Interviewer: The target is a SnoaL-like domain-containing protein from leotiomyceta.

Target sequence: MALTDAILRAEVEKLYNSLQDQPQHSAEQAITVKRIIELHLVAFKYYDFERTKLLVDPNYKQHSIFVGDGRESLIDMAKIMEKWAESKWTEPGKPHIKMNIKRILVDGPYVVVQHHSQRWEGDIGNHVIDIYRVKDEKFTEHWESVMDVVPESELKHENGQF

Starting minibinder: MNFFIAMMVFLVDLMDKKLKKKDKSGDIEEFKDFMDEYNLDATLNVINTMLSLPGLSPEDRKKLEKAKKKLKKVMKKH

Modelled complex:
């Protein structure tokens, strides 16, 4: 499915405006928030790697356990995720691992993304915290923490997991 | 077993099964399209990256090595 700048921009704005339980962002912070939303869309929903390259530093420093250093390693993993999603999702449109963003925080050069990740149809999912470093309008470094979402009955409270 | 390792094992198995069905036709252009569609080089790069990481359990290493051997056989059949 071909992605256009107009479609991408509209979807970024829609997702940005849908964010809840967020601090008020300065104009500069809002640009950063929209850029990380854009990265998630181009790399992990639309699998548009030319647009991904515009957002990610070639020497992208990776701290994830299973992804190597550099922009190429990120794109290799995204290519794998694309094929995985094609085998695990039957919905209309572009099959993709769902990354339902819950919160985005910005402090200086750091961006924190909290999302609910679903790897296959019916997946209860993962609770993921990503931290990115931004420099010169590109993402240059990434950390993550991943925890299983559990059935609601296993919680010791009624506040949900997000 | 870690999800990323399970994903790699699953995809290599799927590639092998789909290649065996396409290989019956003998159509080299159809095989070339398969190779490009499944990003076999990217798949090998990811497996090698995982195998090089510290803290990989012996069980997970064995599964990835088996997947790597199968992937290399898939890559050689064209």
């Amino acid at each position: 499915m071909a992605l256009t700048d107009a479609i991408l921009r509209a979807e970024v704005e829609k997702l940005y405006n849908s964010l809840q339980d967020q601090p008020q962002h300065s104009a500069e912070q809002a640009i950063t928030v929209k850029r990380i939303i854009e990265l998630h869309l181009v790399a992990f929903k639309y699998y548009d790697f030319e647009r991904t390259k515009l957002l990610v530093d070639p020497n992208y420093k990776q701290h994830s356990i299973f992804v190597g250093d550099g922009r190429e390693s990120l794109i290799d993993m995204a290519k794998i995720m694309e094929k995985w999603a094609e085998s695990k999702w039957t919905e209309p449109g572009k099959p993709h691992i769902k990354m339902n963003i819950k919160r985005i925080l910005v402090d200086g050069p750091y961006v924190v993304v909290q999302h609910h990740s679903q790897r296959w149809e019916g997946d209860i999912g993962n609770h993921v915290i990503d931290i990115y470093r931004v420099k010169d309008e590109k993402f240059t470094e990434h950390w993550e923490s991943v925890m299983d979402v559990v059935p609601e009955s296993e919680l010791k409270h009624e506040n949900g997991q997000f | 077993m870690n999800f990323f390792i399970a994903m790699m094992v699953f995809l290599v198995d799927l590639m092998d099964k789909k290649l065996k069905k396409k290989d019956k036709s003998g159509d080299i252009e159809e095989f070339k399209d398969f190779m490009d569609e499944y990003n076999l080089d990217a798949t090998l790069n990811v497996i090698n990256t995982m195998l090089s990481l510290p803290g990989l359990s012996p069980e997970d290493r064995k599964k990835l090595e088996k997947a790597k051997k199968k992937l290399k056989k898939v890559m050689k059949k064209h």

Designer: All structures and changes in binding discussed here are predictions, not measurements.

Interviewer: In the binder's first helix, Phe10 rests against target Trp84, Ser87 and Lys88. What does F10S do?

Designer: It is predicted to be deleterious. Serine only grazes Trp84 and Lys88, and binder Leu11 loses Trp84 too. A small polar side chain probably cannot cover what the ring did.

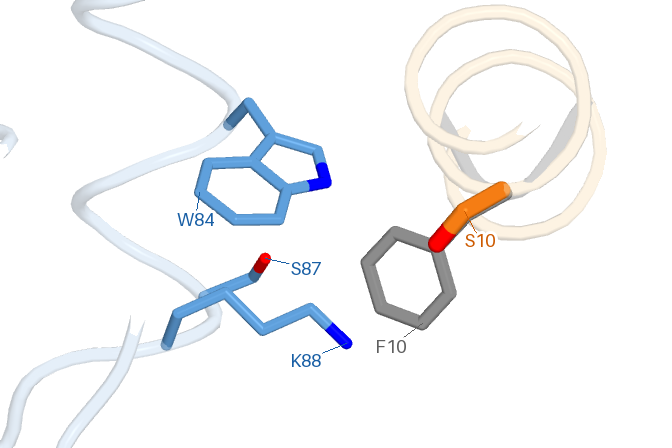
F10S with target Trp84, Ser87 and Lys88, showing the old side chain in gray, the new in orange and target residues in blue. Only one of the repeated predictions is pictured each time, with dashes for its possible hydrogen bonds; the text follows the consensus of the predictions, so the two can differ.

Interviewer: And F10A, at the same site?

Designer: It also ranks worse than the start. Alanine hardly reaches target Trp84. Since it is nonpolar, lost bulk is the likelier problem in both cases.

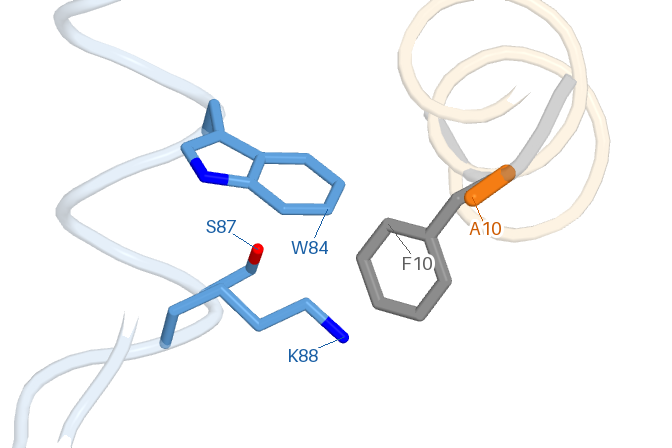
F10A with target Trp84, Ser87 and Lys88.

Interviewer: F3A/F10L/L11A also changes Phe10's helix mates: Phe3, on target Trp84, Arg119 and Trp120, and Leu11, on target Ile80, Lys83 and Trp84.

Designer: This ranks far worse, with no reliable binding arrangement. Trimming so much around Trp84 may remove an anchor, though no single replacement can be blamed.

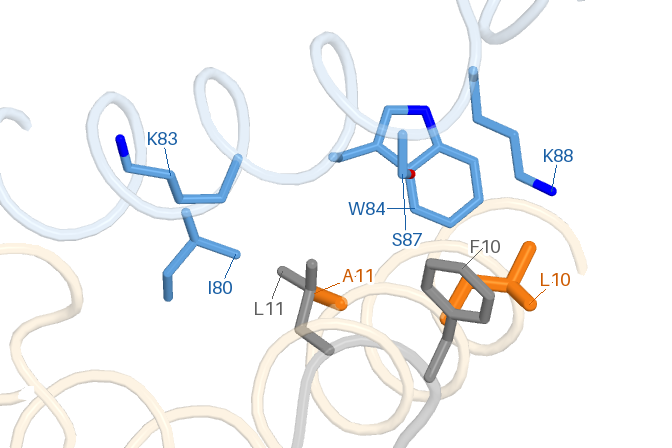
F10L/L11A with target Ile80, Lys83, Trp84, Ser87 and Lys88.

Interviewer: Thr43, in the binder's third helix, touches target Ile80. What about T43F?

Designer: It is predicted to be strongly beneficial and becomes the best design so far. Phe43 contacts both Ile80 and Lys83 of the target, and binder Val46 now reaches Ile80, although binder Met8 loses it. The ring probably buries Ile80 and the lysine's hydrocarbon stem better than threonine can.

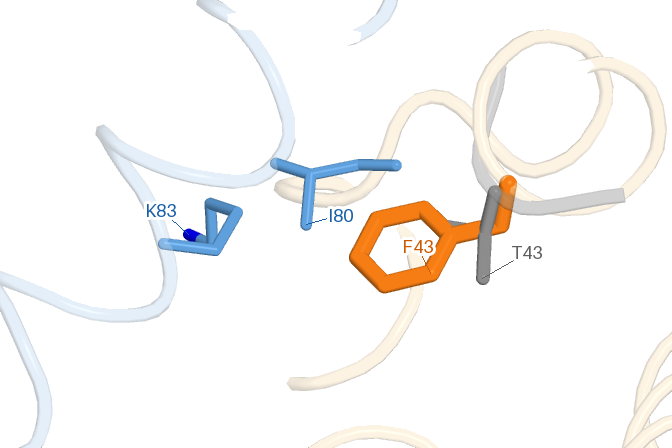
T43F with target Ile80 and Lys83.

Interviewer: With Phe43 in place, binder Phe10 lies on target Trp84 and Lys88. How does F10H fare?

Designer: The prediction is neutral, so Phe10 stays. Histidine keeps both contacts and hydrogen-bonds to target Ser87. A flat ring seems to be what counts, even a polar one.

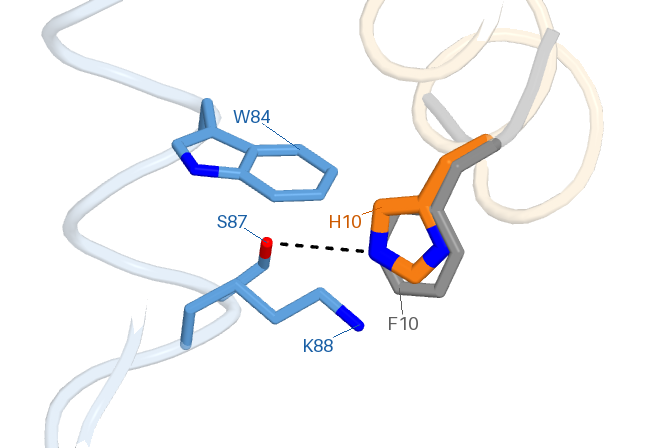
F10H with target Trp84, Ser87 and Lys88.

Interviewer: Y38E replaces a binder loop tyrosine that leans on target Lys83.

Designer: That ranks worse. Glu38 forms a salt bridge with target Lys79, but the tyrosine's contact disappears, as does binder Glu37's salt bridge to Lys83. The new charge pair apparently cannot repay those losses.

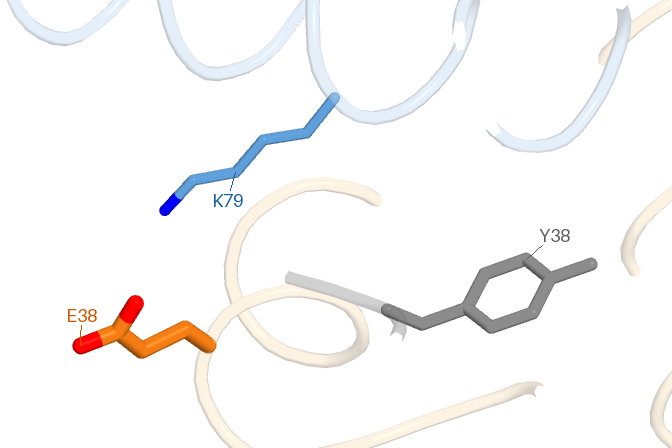
Y38E with target Lys79, the old binder laid onto the new pose.

Interviewer: Next is N2I/M7I/E37W. Binder Asn2 touches target Phe66, Met7 meets target Ile80, Met81 and Trp84, and Glu37 pairs with target Lys83.

Designer: The set is predicted to be severely deleterious, and its placement on the target is uncertain. Losing the flexible methionine or the salt bridge could matter, but there are no dependable contacts to judge by.

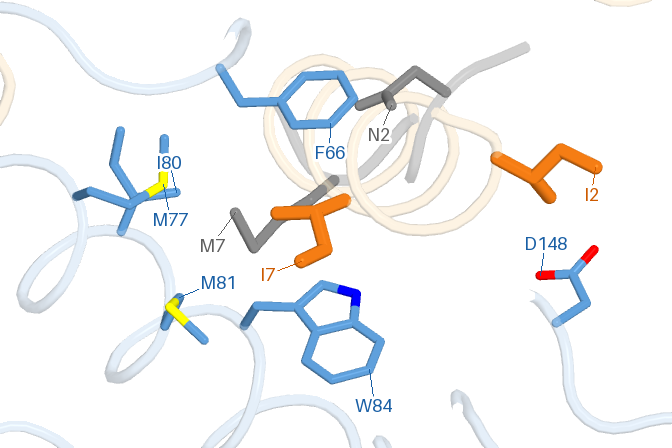
N2I/M7I with target Phe66, Met77, Ile80, Met81 and Trp84.

Interviewer: What of F3H/F43M/T49D? Binder Phe3 contacts target Trp84, Ile97, Arg119 and Trp120, and Phe43 covers Ile80 and Lys83. Thr49, in the third helix, skims target Phe66, Val67 and Gly68.

Designer: It ranks much worse, and the binder shifts. His3 keeps only target Arg119, while Met43 and Asp49 make no lasting contact. Giving up both phenylalanines plausibly costs too much hydrophobic packing.

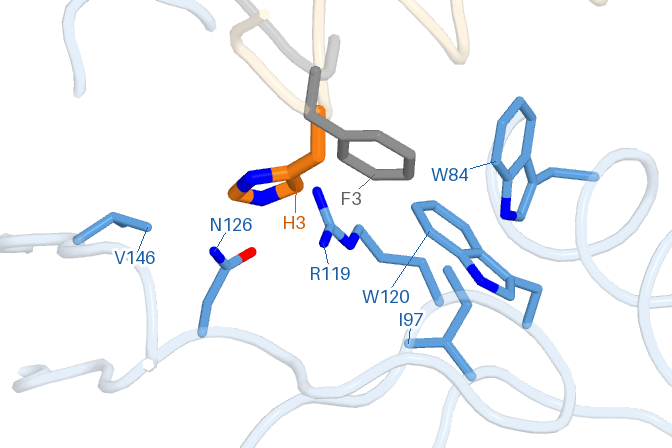
F3H with target Trp84, Ile97, Arg119 and Trp120.

Interviewer: F4R/F43N/L53I changes Phe43 along with first-helix Phe4, which sits on target Phe66, Met77 and Met81, and loop residue Leu53, on target Ile65 and Phe66.

Designer: The predicted effect is strongly deleterious. In a shifted pose, Arg4 gains a salt bridge to target Glu144 but leaves both methionines, and Asn43 scarcely meets Ile80. Ile53 keeps the leucine's partners, so I suspect the lost rings.

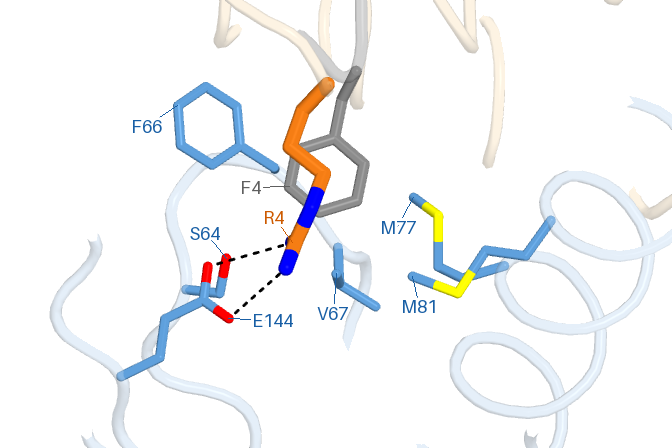
F4R with target Phe66, Met77, Met81 and Glu144.

Interviewer: Then I5N/Y38F/A42S. Binder Ile5 touches target Phe66, Tyr38 touches Lys83, and third-helix Ala42 sits against target Asp76 and Lys79.

Designer: This variant ranks worse. Phe38 spreads across target Lys79, Ile80 and Lys83, but the binder moves, and Asn5 and Ser42 only brush their partners. Weaker packing at those two sites may outweigh the gain.

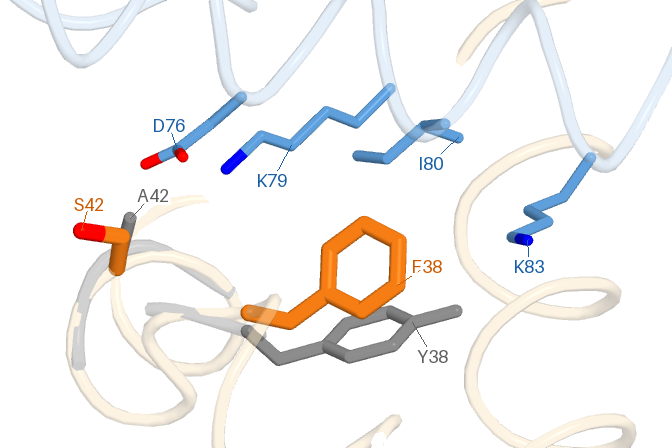
Y38F/A42S with target Asp76, Lys79, Ile80 and Lys83, the old binder laid onto the new pose.

Interviewer: What does T49N do, given how lightly binder Thr49 meets target Phe66, Val67 and Gly68?

Designer: It is predicted to be deleterious. Asn49 makes only faint contact with target Gly68 and Ser73, a change too small to explain the result.

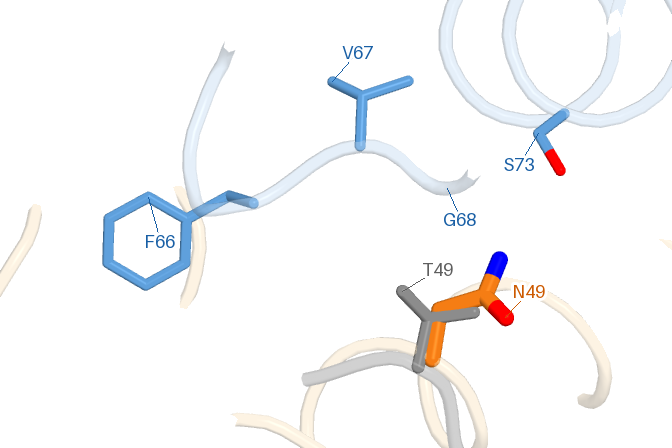
T49N with target Phe66, Val67, Gly68 and Ser73.

Interviewer: In F4D/L11F/L53N, binder Phe4 starts on target Phe66, Met77 and Met81, Leu11 on Lys83 and Trp84, and Leu53 on Ile65 and Phe66.

Designer: Together they rank worse, with the binder displaced. Asp4 loses the methionines and approaches target Glu144, where like charges probably repel. Phe11 moves to target Ile80, and Asn53 barely reaches the leucine's partners.

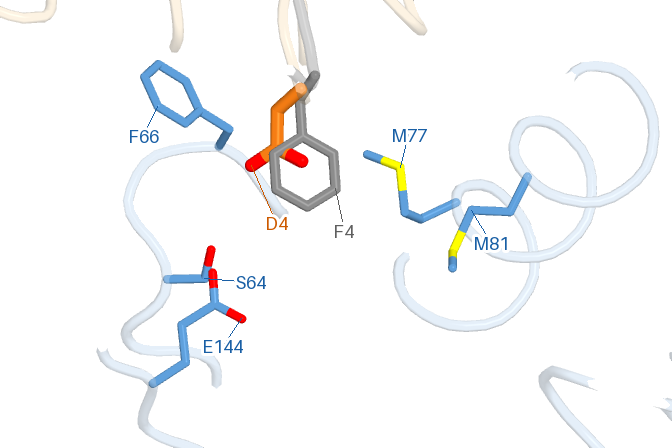
F4D with target Phe66, Met77, Met81 and Glu144.

Interviewer: How about A42Q, where the binder's alanine meets target Asp76 and Lys79?

Designer: It ranks far worse. Gln42 hydrogen-bonds to target Ser73, but the pose changes, pulling binder Phe3 off target Trp120 and Phe4 off Met81. There seems to be too little room for a long side chain.

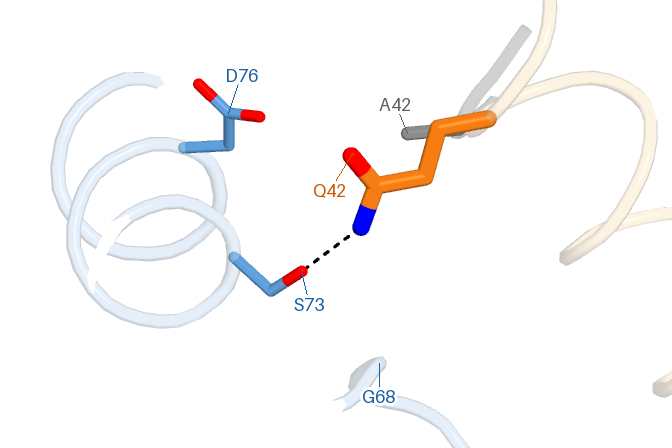
A42Q with target Gly68, Ser73 and Asp76, the old binder laid onto the new pose.

Interviewer: N2L/M7Y/A42G changes that alanine, along with binder Asn2 on target Phe66 and Met7 on target Ile80, Met81 and Trp84.

Designer: It is predicted to be highly deleterious, and no trustworthy pose emerges. Tyrosine might crowd the methionine's site and glycine might loosen the helix, but both are guesses.

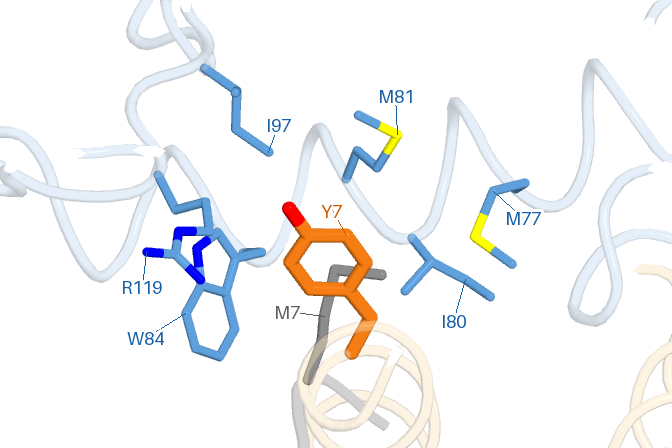
M7Y with target Met77, Ile80, Met81 and Trp84.

Interviewer: F3I/L11V/F43D replaces binder Phe3, on target Trp84, Ile97, Arg119 and Trp120; Leu11, on Lys83 and Trp84; and Phe43, on Ile80 and Lys83.

Designer: It ranks much worse, and the binder shifts. Ile3 retains just target Trp84 and Arg119, Val11 turns to Ile80, and Asp43 lands near target Asp76. Reduced packing and charge repulsion probably both contribute.

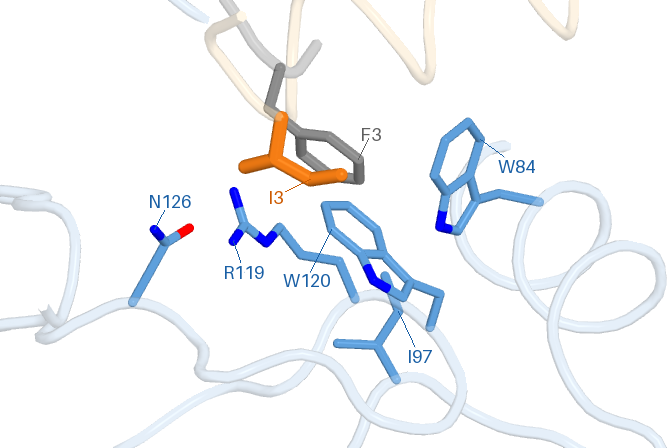
F3I with target Trp84, Ile97, Arg119 and Trp120.

Interviewer: And F4Y/T49N/L53A? Binder Phe4 rests on target Phe66, Met77 and Met81, Thr49 skims Phe66 through Gly68, and Leu53 touches Ile65 and Phe66.

Designer: This ranks better and is now the best design so far. Tyr4 keeps target Phe66 and Met77, gives up Met81 and hydrogen-bonds to Glu144. Asn49 settles on target Gly68, Ala53 keeps Phe66, and binder Pro54 picks up Ile65. Adding a hydrogen bond while retaining the ring is an appealing explanation, but the credit belongs to the set, especially as T49N alone ranks worse.

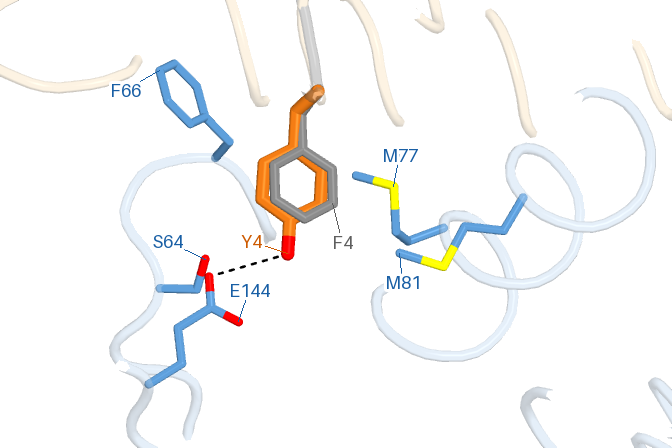
F4Y with target Phe66, Met77, Met81 and Glu144.

Interviewer: Building on that, what about V12A/K32R/M50L? Binder Val12 and Lys32 have no stable target contact, while third-helix Met50 touches target Phe66.

Designer: The prediction is deleterious. Ala12 and Arg32 stay off the interface and Leu50 keeps Phe66. Yet binder Tyr4 loses its hydrogen bond, Ile5 leaves target Phe66 and Leu11 leaves Ile80, suggesting an indirect effect on how the first helix sits.

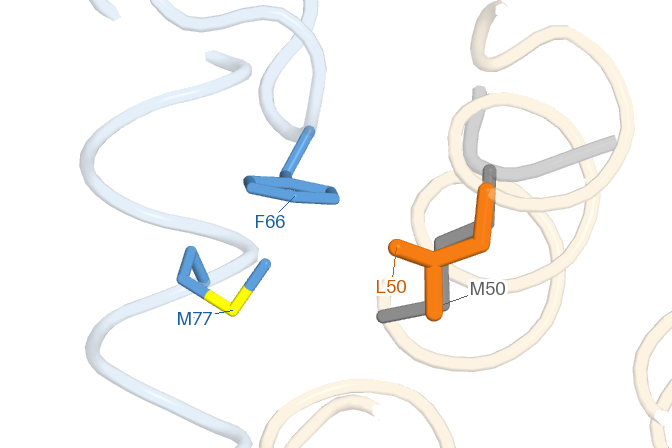
M50L with target Phe66 and Met77.

Interviewer: Y4F/Y38F/F43T changes binder Tyr4, on target Phe66, Met77 and Glu144; Tyr38, on Lys83; and Phe43, on Ile80 and Lys83.

Designer: It ranks far worse. Phe4 still packs well but cannot hydrogen-bond to Glu144, Phe38 only grazes target Lys79 and Ile80, and Thr43 holds no steady contact. Given the effect of T43F alone, undoing it is probably a major cause.

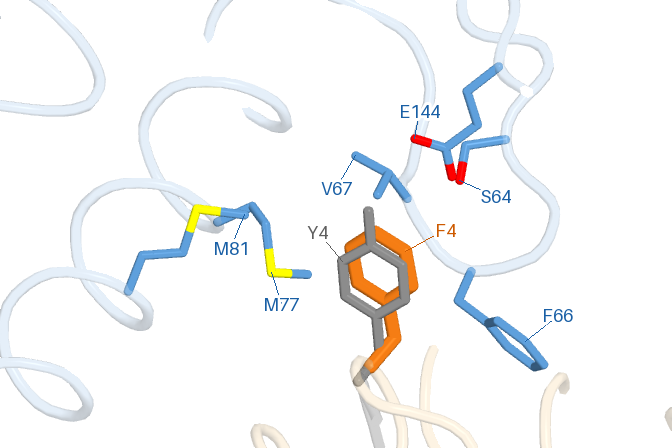
Y4F with target Phe66, Val67, Met77, Met81 and Glu144.

Interviewer: Which design is best overall?

Designer: The one carrying F4Y/T43F/T49N/L53A. It ranks far better than the start, with a confidently predicted interface.

Final sequence: MNFYIAMMVFLVDLMDKKLKKKDKSGDIEEFKDFMDEYNLDAFLNVINNMLSAPGLSPEDRKKLEKAKKKLKKVMKKH

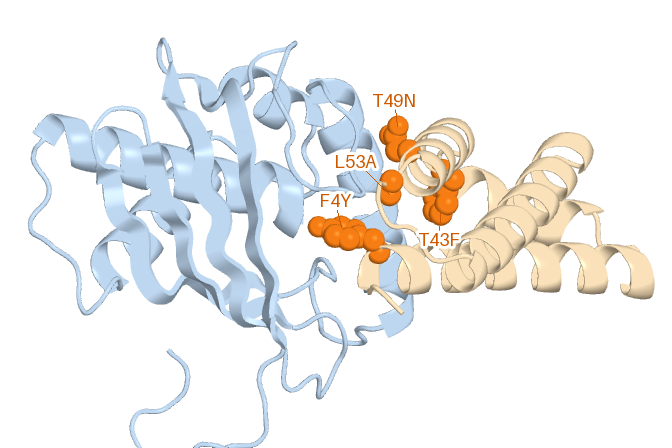
The final complex, with the target pale blue, the binder pale orange and side chains that differ from the start as orange spheres.

Interviewer: What does this target want from a binder?

Designer: The predictions favor broad hydrophobic coverage of the target helix bearing Met77, Ile80 and Trp84, and of the Phe66 loop. The clearest preferences are phenylalanine at binder position 43, over target Ile80 and Lys83, and a ring at 10, phenylalanine or histidine, against Trp84. They also favor alanine over glutamine at 42, and tyrosine over glutamate at 38.

Evidence from combined replacements is less direct. It supports keeping binder Phe3, Met7 and Leu11 around target Trp84, and a ring at 4, where tyrosine can also reach target Glu144. Asn49 and Ala53 are favored only as a set with Tyr4.

The predictions argue against shrinking the aromatic anchors, lengthening position 42, or placing acidic side chains near target Asp76 and Glu144. Here, a new salt bridge or hydrogen bond is not expected to make up for lost packing.